How does a small helical protein grip a surface where greasy and charged side chains lie side by side? Covering hydrocarbon releases ordered water, but covering a polar group carries a cost unless it finds a new partner. An 81-residue minibinder faces this problem on a DUF7344 domain-containing protein from an unclassified Haladaptatus. All structures and binding outcomes here are computed, not measured.

Target sequence: MSSTNVDNRRLSVETIHELLADRQRRLVLVHLHETDKSTFPLSDLVEVLQVGEDEESKRRARINLLHKHLPKLADYDIVEYDRQDEAVRYRGDTQLETLFEISTFYE

Starting binder: MSREEILALIREVMDFIRRHPGEPEMNVILGVAYGMALAREAGSPEARRRIEEIKARGRRDRETRLEILRFLEDLEREVAA

Predicted starting complex, target first:
Amino acid sequence: MSSTNVDNRRLSVETIHELLADRQRRLVLVHLHETDKSTFPLSDLVEVLQVGEDEESKRRARINLLHKHLPKLADYDIVEYDRQDEAVRYRGDTQLETLFEISTFYE
Amino acid sequence: MSREEILALIREVMDFIRRHPGEPEMNVILGVAYGMALAREAGSPEARRRIEEIKARGRRDRETRLEILRFLEDLEREVAA
């Protein structure tokens, strides 16, 4: 069976908008994009959120990452979370990568 | 991207912008990003110059949102022709 269309699981514009609506999630995505590696310790992402230096703020940030941000990103195959290594694997997304190359989200 | 894929994405961005009139900042941010990508995929130097000028002004207001809609409408006609 032939197709003239490329099979493309491109995220919808609405989904991209939803992913970028949360400030902490934007900070994570920008960091994953800007850093030239595919695997990130969870502790590095906690520091990216800059929620404060006290242990309670860092604990809340870790909870938000594990239970809100990373699951949402994983639902769209943008990341994978490795529980054994406590590390995030960045798979990326073509549309997100293009958007971040333009770098308009923190201006 | 194929011509049909370019047209589909143009229309999707326009629909998004039209459905979110109360979010001019996000409409402009996403509109510029997709507009630049679409101008590149369409191979249109004029579209590329136009969207880059919009980006360079750095405004994210309702007027710029409308400029982006007009840009996308024009690009759709160019690609469909």

Each mutant is built on and compared with the working design, the best so far, which changes only when stated.

## Mutant 1

Binder Tyr34, on helix 2, packs against target Val13, Gln95 and Leu99 and hydrogen-bonds to Gln95. What does Y34L do?

Predicted binding is weaker. Leucine touches target Val13 and Thr98, the binder shifts, and contacts with target His17, Leu99 and Ile102 are lost elsewhere. Leucine probably lacks the ring's reach.

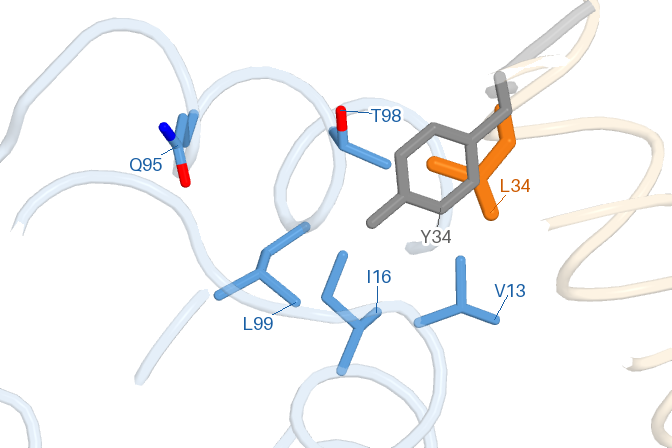
Y34L near target Val13, Gln95, Thr98 and Leu99, with the old side chain gray, the new one orange and target residues blue. These views use one predicted model apiece and draw its polar contacts as dashes; the description keeps to bonds found in a majority of the models.

## Mutant 2

On binder helix 1, Glu5 grazes target Val6, while Phe16 rests on target Val13, Glu14 and His17. How does E5Y+F16Y fare?

It brings a predicted loss. The tyrosines add hydrogen bonds to target Arg10 and His17, but binder Ala33 trades target Leu99 for Phe105. The new bonds may not repay the cost of displacing water.

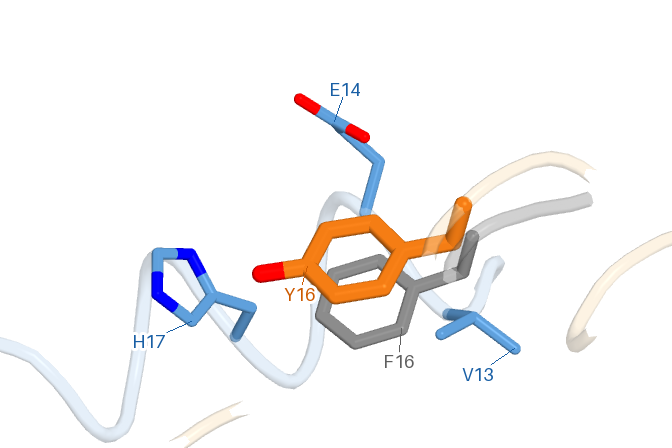
F16Y beside target Val13, Glu14 and His17.

## Mutant 3

Binder Arg60, in a loop, only brushes target Glu107. Does R60K matter?

Predicted binding is essentially unchanged. Lysine keeps the charge but makes no lasting contact, suggesting that little was at stake.

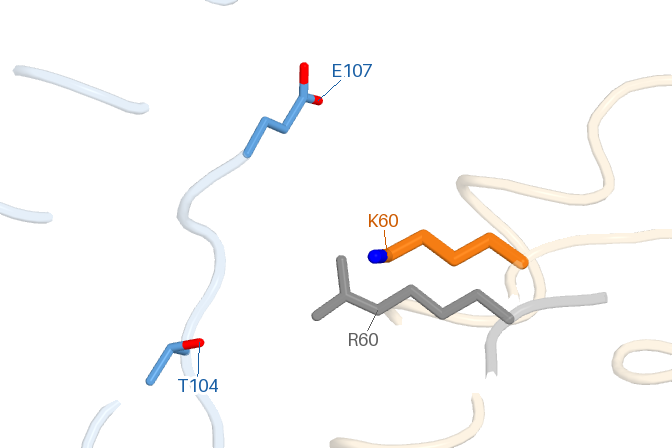
R60K near target Thr104 and Glu107.

## Mutant 4

Binder His20 skims target Glu14 and His17, while Ile29 and Met36 on helix 2 pack against target Phe105 and Ile102, respectively. What follows from H20K+I29D+M36E?

The predicted loss is large, and no reliable binding position emerges. Two acids facing hydrophobic residues are a plausible cause, though no mutation is isolated.

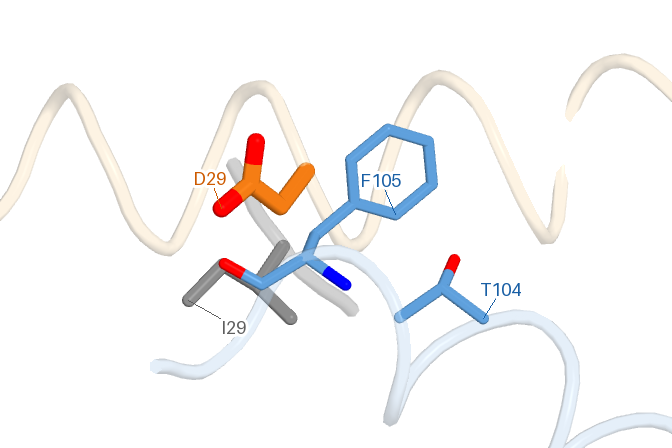
I29D near target Thr104 and Phe105.

## Mutant 5

Binder Leu9, on helix 1, lies just within reach of target Val13. What about its isomer, in L9I?

The prediction hardly moves. Isoleucine leans on target Arg10, so this peripheral position seems to accept either shape.

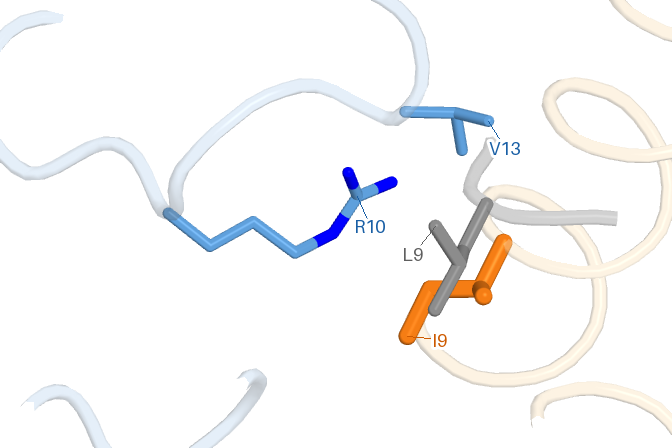
L9I with target Arg10 and Val13.

## Mutant 6

Binder Tyr34 spans target Val13, Gln95 and Leu99. How does the small amide of Y34N compare?

Binding is predicted to weaken. Asparagine holds no consistent contact, probably being too short and polar for this patch.

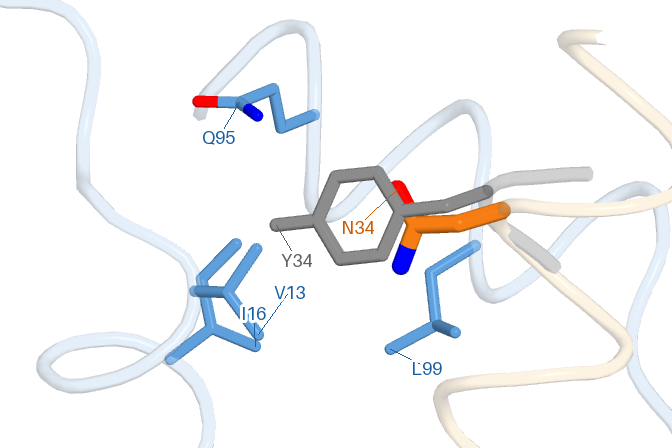
Y34N near target Val13, Gln95 and Leu99.

## Mutant 7

Binder Met1 and Arg60 graze target Arg10 and Glu107, respectively, and binder Leu30 packs on target His17. What does M1A+L30D+R60K bring?

The result is a predicted loss. In a shifted pose, Ala1 meets target Val6 and Asp7, Asp30 hydrogen-bonds to target His17 and Tyr106, and Lys60 touches target Phe105. Since R60K alone is neutral, burying an acid at position 30 is a reasonable suspect.

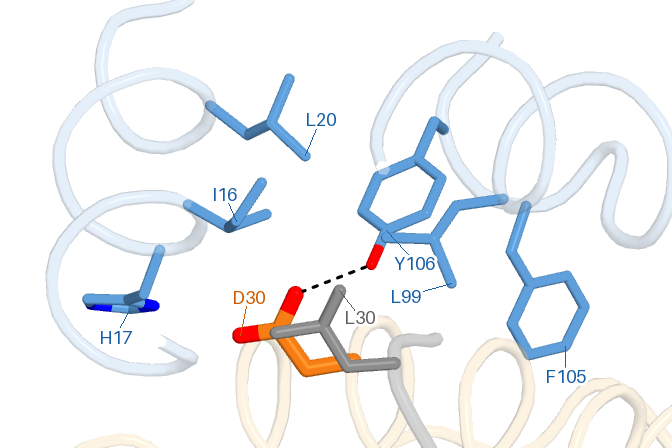
L30D among target His17, Leu20, Phe105 and Tyr106.

## Mutant 8

Binder Ala33, on helix 2, sits against target Leu99, and binder Arg60 lies near target Glu107. What is the effect of A33V+R60E?

Predicted binding is much weaker. Val33 still touches target Leu99, Glu60 finds no partner, and binder Tyr34 stops packing on target Gln95. Crowding by valine or repulsion from Glu107 could be responsible.

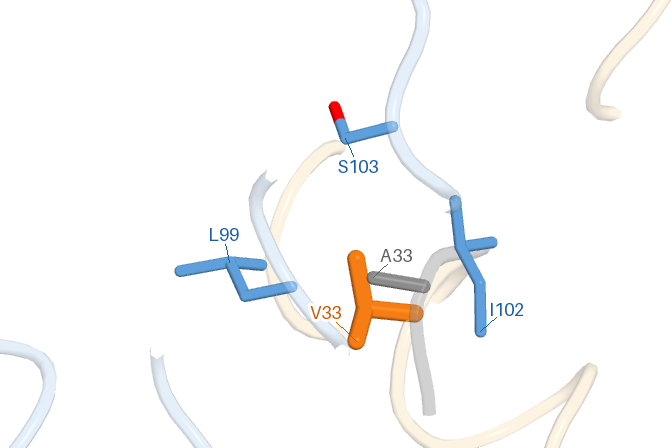
A33V facing target Leu99, Ile102 and Ser103.

## Mutant 9

Binder Glu5 brushes target Val6. Binder Glu12 packs on target Ser12 and Val13 and hydrogen-bonds to the latter's backbone. How does E5D+E12Y perform?

It gives a large predicted loss, with no trustworthy model of the complex. Losing the backbone bond seems likelier to matter than shortening Glu5, but the mutations are not separated.

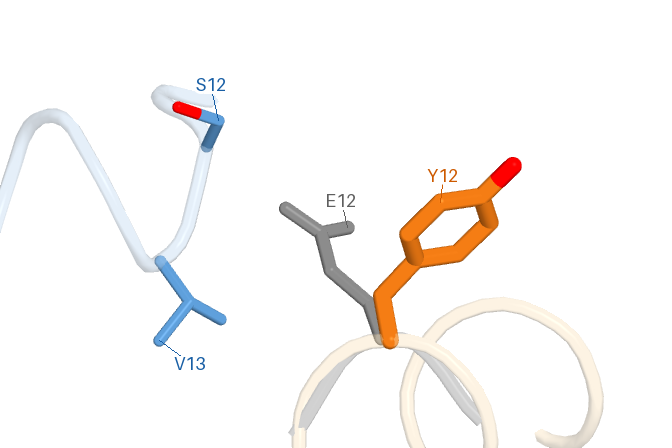
E12Y beside target Ser12 and Val13.

## Mutant 10

Binder Ala33 touches target Leu99, binder Arg40 has no regular partner, and Lys55 on binder helix 3 packs against target Ile102. What happens with A33E+R40W+K55R?

Predicted binding falls sharply. Glu33 meets target Ser103 instead of Leu99, Trp40 stays unengaged, and Arg55 only skims the target. As in mutant 8, binder Tyr34 loses its packing on target Gln95, hinting that position 33 has little spare room.

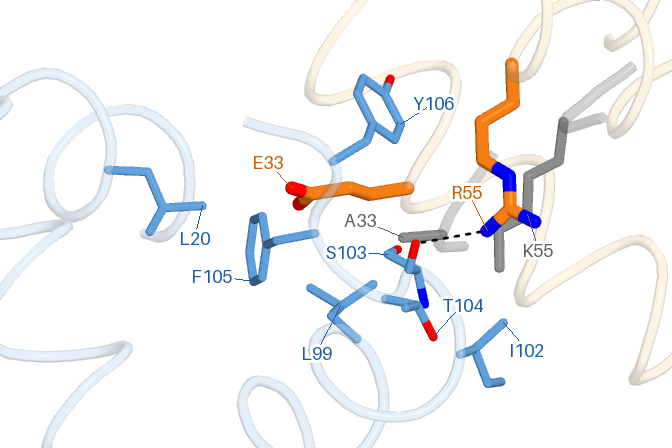
A33E+K55R near target Leu99, Ile102, Ser103 and Tyr106.

## Mutant 11

Binder Tyr34 both packs on the target and hydrogen-bonds to its Gln95. What does a long cation do, in Y34R?

Predicted binding is weaker. Arginine bonds to target Gln95 and the Leu11 backbone and touches Val13, but leaves Leu99 as the pose shifts. Hydrogen bonds apparently cannot replace the ring's packing.

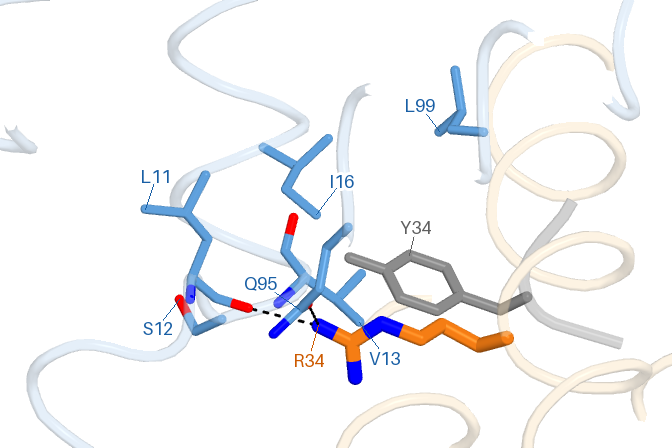
Y34R near target Leu11, Val13, Gln95 and Leu99.

## Mutant 12

Binder Met36 lies against target Ile102. How does M36F fare?

It yields a predicted gain and becomes the working design. Phenylalanine has the same partner, so the contacts alone offer no explanation. A rigid ring may cover the isoleucine better than a flexible chain does.

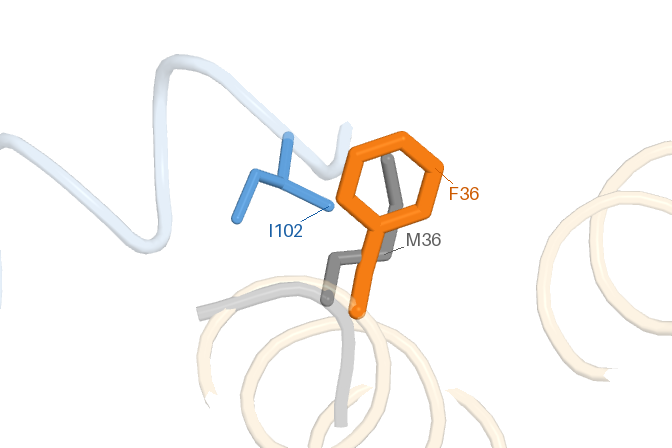
M36F beside target Ile102.

## Mutant 13

On binder helix 2, Ile29 packs against target Phe105 and Ala37 grazes target Ile102. What does I29K+A37Q do?

Predicted binding is stronger, and this is the new working design. Lys29 hydrogen-bonds to the backbone of target Phe105. Gln37 packs on target Thr98 and bonds to Gln95, which binder Tyr34 releases. Both long side chains seem to reach polar partners, though neither earns sole credit.

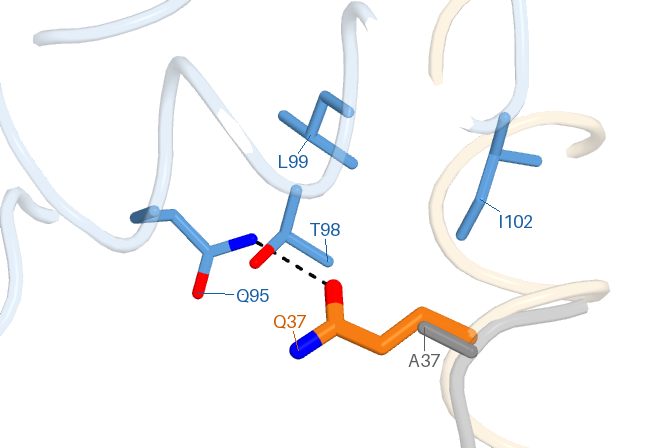
A37Q with target Gln95, Thr98 and Ile102.

## Mutant 14

Binder Gln37 now engages target Gln95 and Thr98. What changes with Q37R?

The mutant shows a predicted loss. Arginine bonds to target Thr98 and forms a salt bridge with Glu101, but abandons Gln95. The pose shifts and helix 1 sheds contacts, which may outweigh the new charge pair.

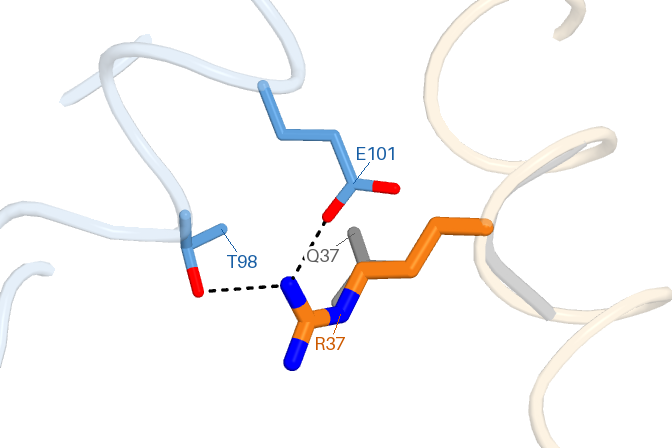
Q37R near target Thr98 and Glu101.

## Mutant 15

In the working design, binder Tyr34 packs on target Val13 and Leu99. How does the different ring of Y34H compare?

Predicted binding weakens. Histidine keeps target Leu99 but misses Val13. None of the replacements at this position touches both, which suggests that bridging them is tyrosine's main job.

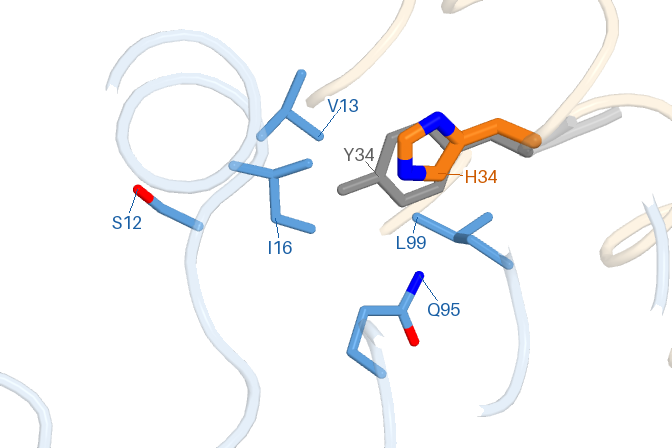
Y34H near target Val13, Gln95 and Leu99.

## Mutant 16

Binder Phe16 covers target Val13, Glu14 and His17, and binder Arg60 now bonds to the backbone of target Glu107. What comes of F16L+R60G?

Predicted binding stays about level. Leucine keeps all three partners, while glycine contacts nothing. Either both mutations matter little or their effects cancel.

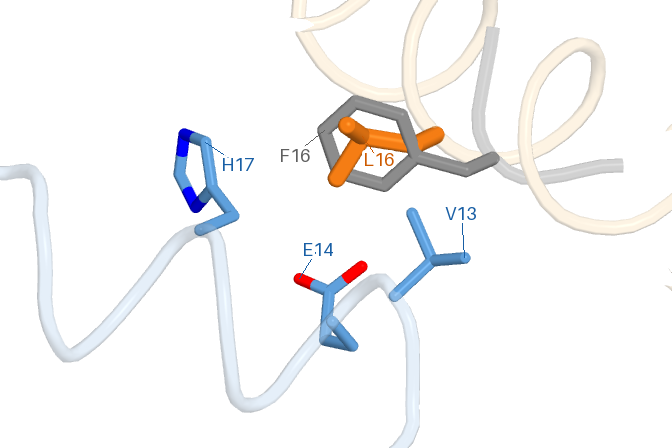
F16L against target Val13, Glu14 and His17.

## Mutant 17

Binder Leu30 packs on target His17 and Phe105, while binder Arg60 holds the backbone of target Glu107. What does L30V+R60M do?

There is a predicted loss. Val30 only grazes target Val13 and Tyr106, Met60 rests on target Phe105, and binder Glu23 loses its bond to target His17. Valine may be too short, although position 60 could contribute.

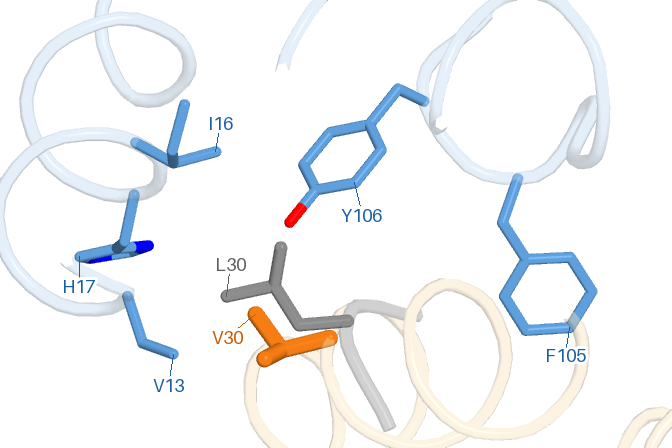
L30V near target Val13, His17, Phe105 and Tyr106.

## Mutant 18

Binder Phe16 rests on target Val13, Glu14 and His17, binder Arg40 brushes target Ile102, and the binder's loop residue Gly58 has no stable contact. How does F16L+R40H+G58R fare?

A predicted gain makes it the working design. Leu16 keeps the same partners, and binder Val13, His20 and Met26 gain packing on target Val13, His17 and Leu20, respectively. Mutant 16 repacks similarly without a gain, and neither His40 nor Arg58 engages the target, so the cause remains unclear.

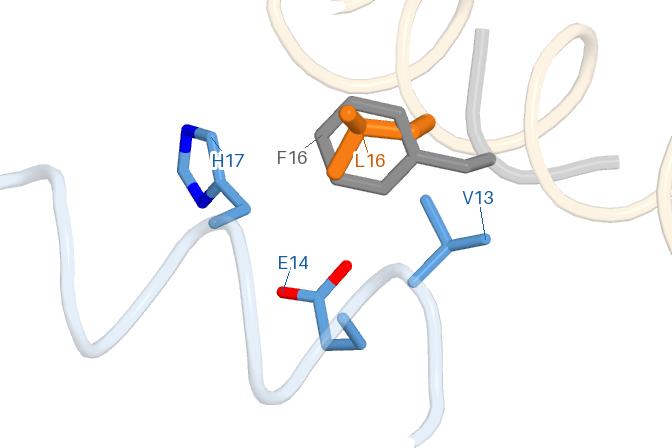
F16L with target Val13, Glu14 and His17.

## Mutant 19

Binder Glu23, in a loop, hydrogen-bonds to target His17. What is the effect of E23D?

Predicted binding is much the same. The shorter acid scarcely reaches His17, but binder His20 gains a bond to target Glu14, perhaps compensating.

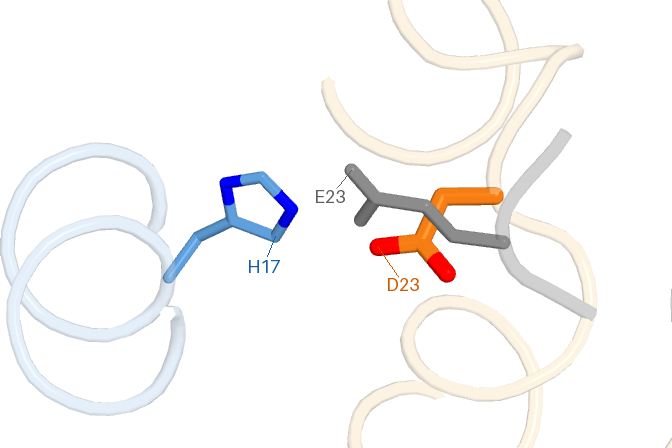
E23D beside target His17.

## What the target wants

The best design is mutant 18, carrying F16L+I29K+M36F+A37Q+R40H+G58R, with predicted binding far stronger than at the start.

Final binder: MSREEILALIREVMDLIRRHPGEPEMNVKLGVAYGFQLAHEAGSPEARRRIEEIKARRRRDRETRLEILRFLEDLEREVAA

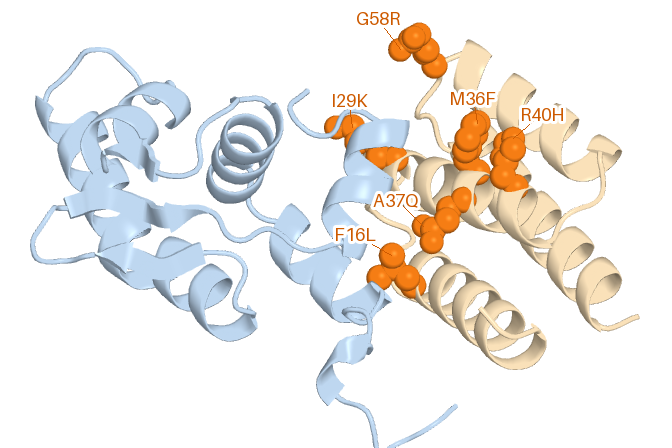
The final complex, with the target pale blue, the binder pale orange and side chains that differ from the start as orange spheres.

The predictions favor a hydrophobic face on binder helix 2: tyrosine at 34 bridging target Val13 and Leu99, and phenylalanine at 36 on target Ile102. Less directly, they support a small alanine at 33 against target Leu99 and leucine at 30 against target His17 and Phe105. On helix 1, either leucine or phenylalanine suits position 16.

Around this core, they favor long polar side chains. Binder Glu12 reaches the backbone of target Val13, Arg19 pairs with target Glu14, Lys29 meets target Phe105 and the Glu107 backbone, and Gln37 bonds to target Gln95. Binder positions 9, 23 and 60 tolerate conservative swaps.

The predictions argue against replacing binder Tyr34 or putting arginine at 37. More tentatively, since these mutations come in combinations, they discourage acids on the hydrophobic face, extra bulk at 33 and the loss of Glu12. An added hydrogen bond or salt bridge is no guarantee of a predicted gain, especially when existing packing is disturbed.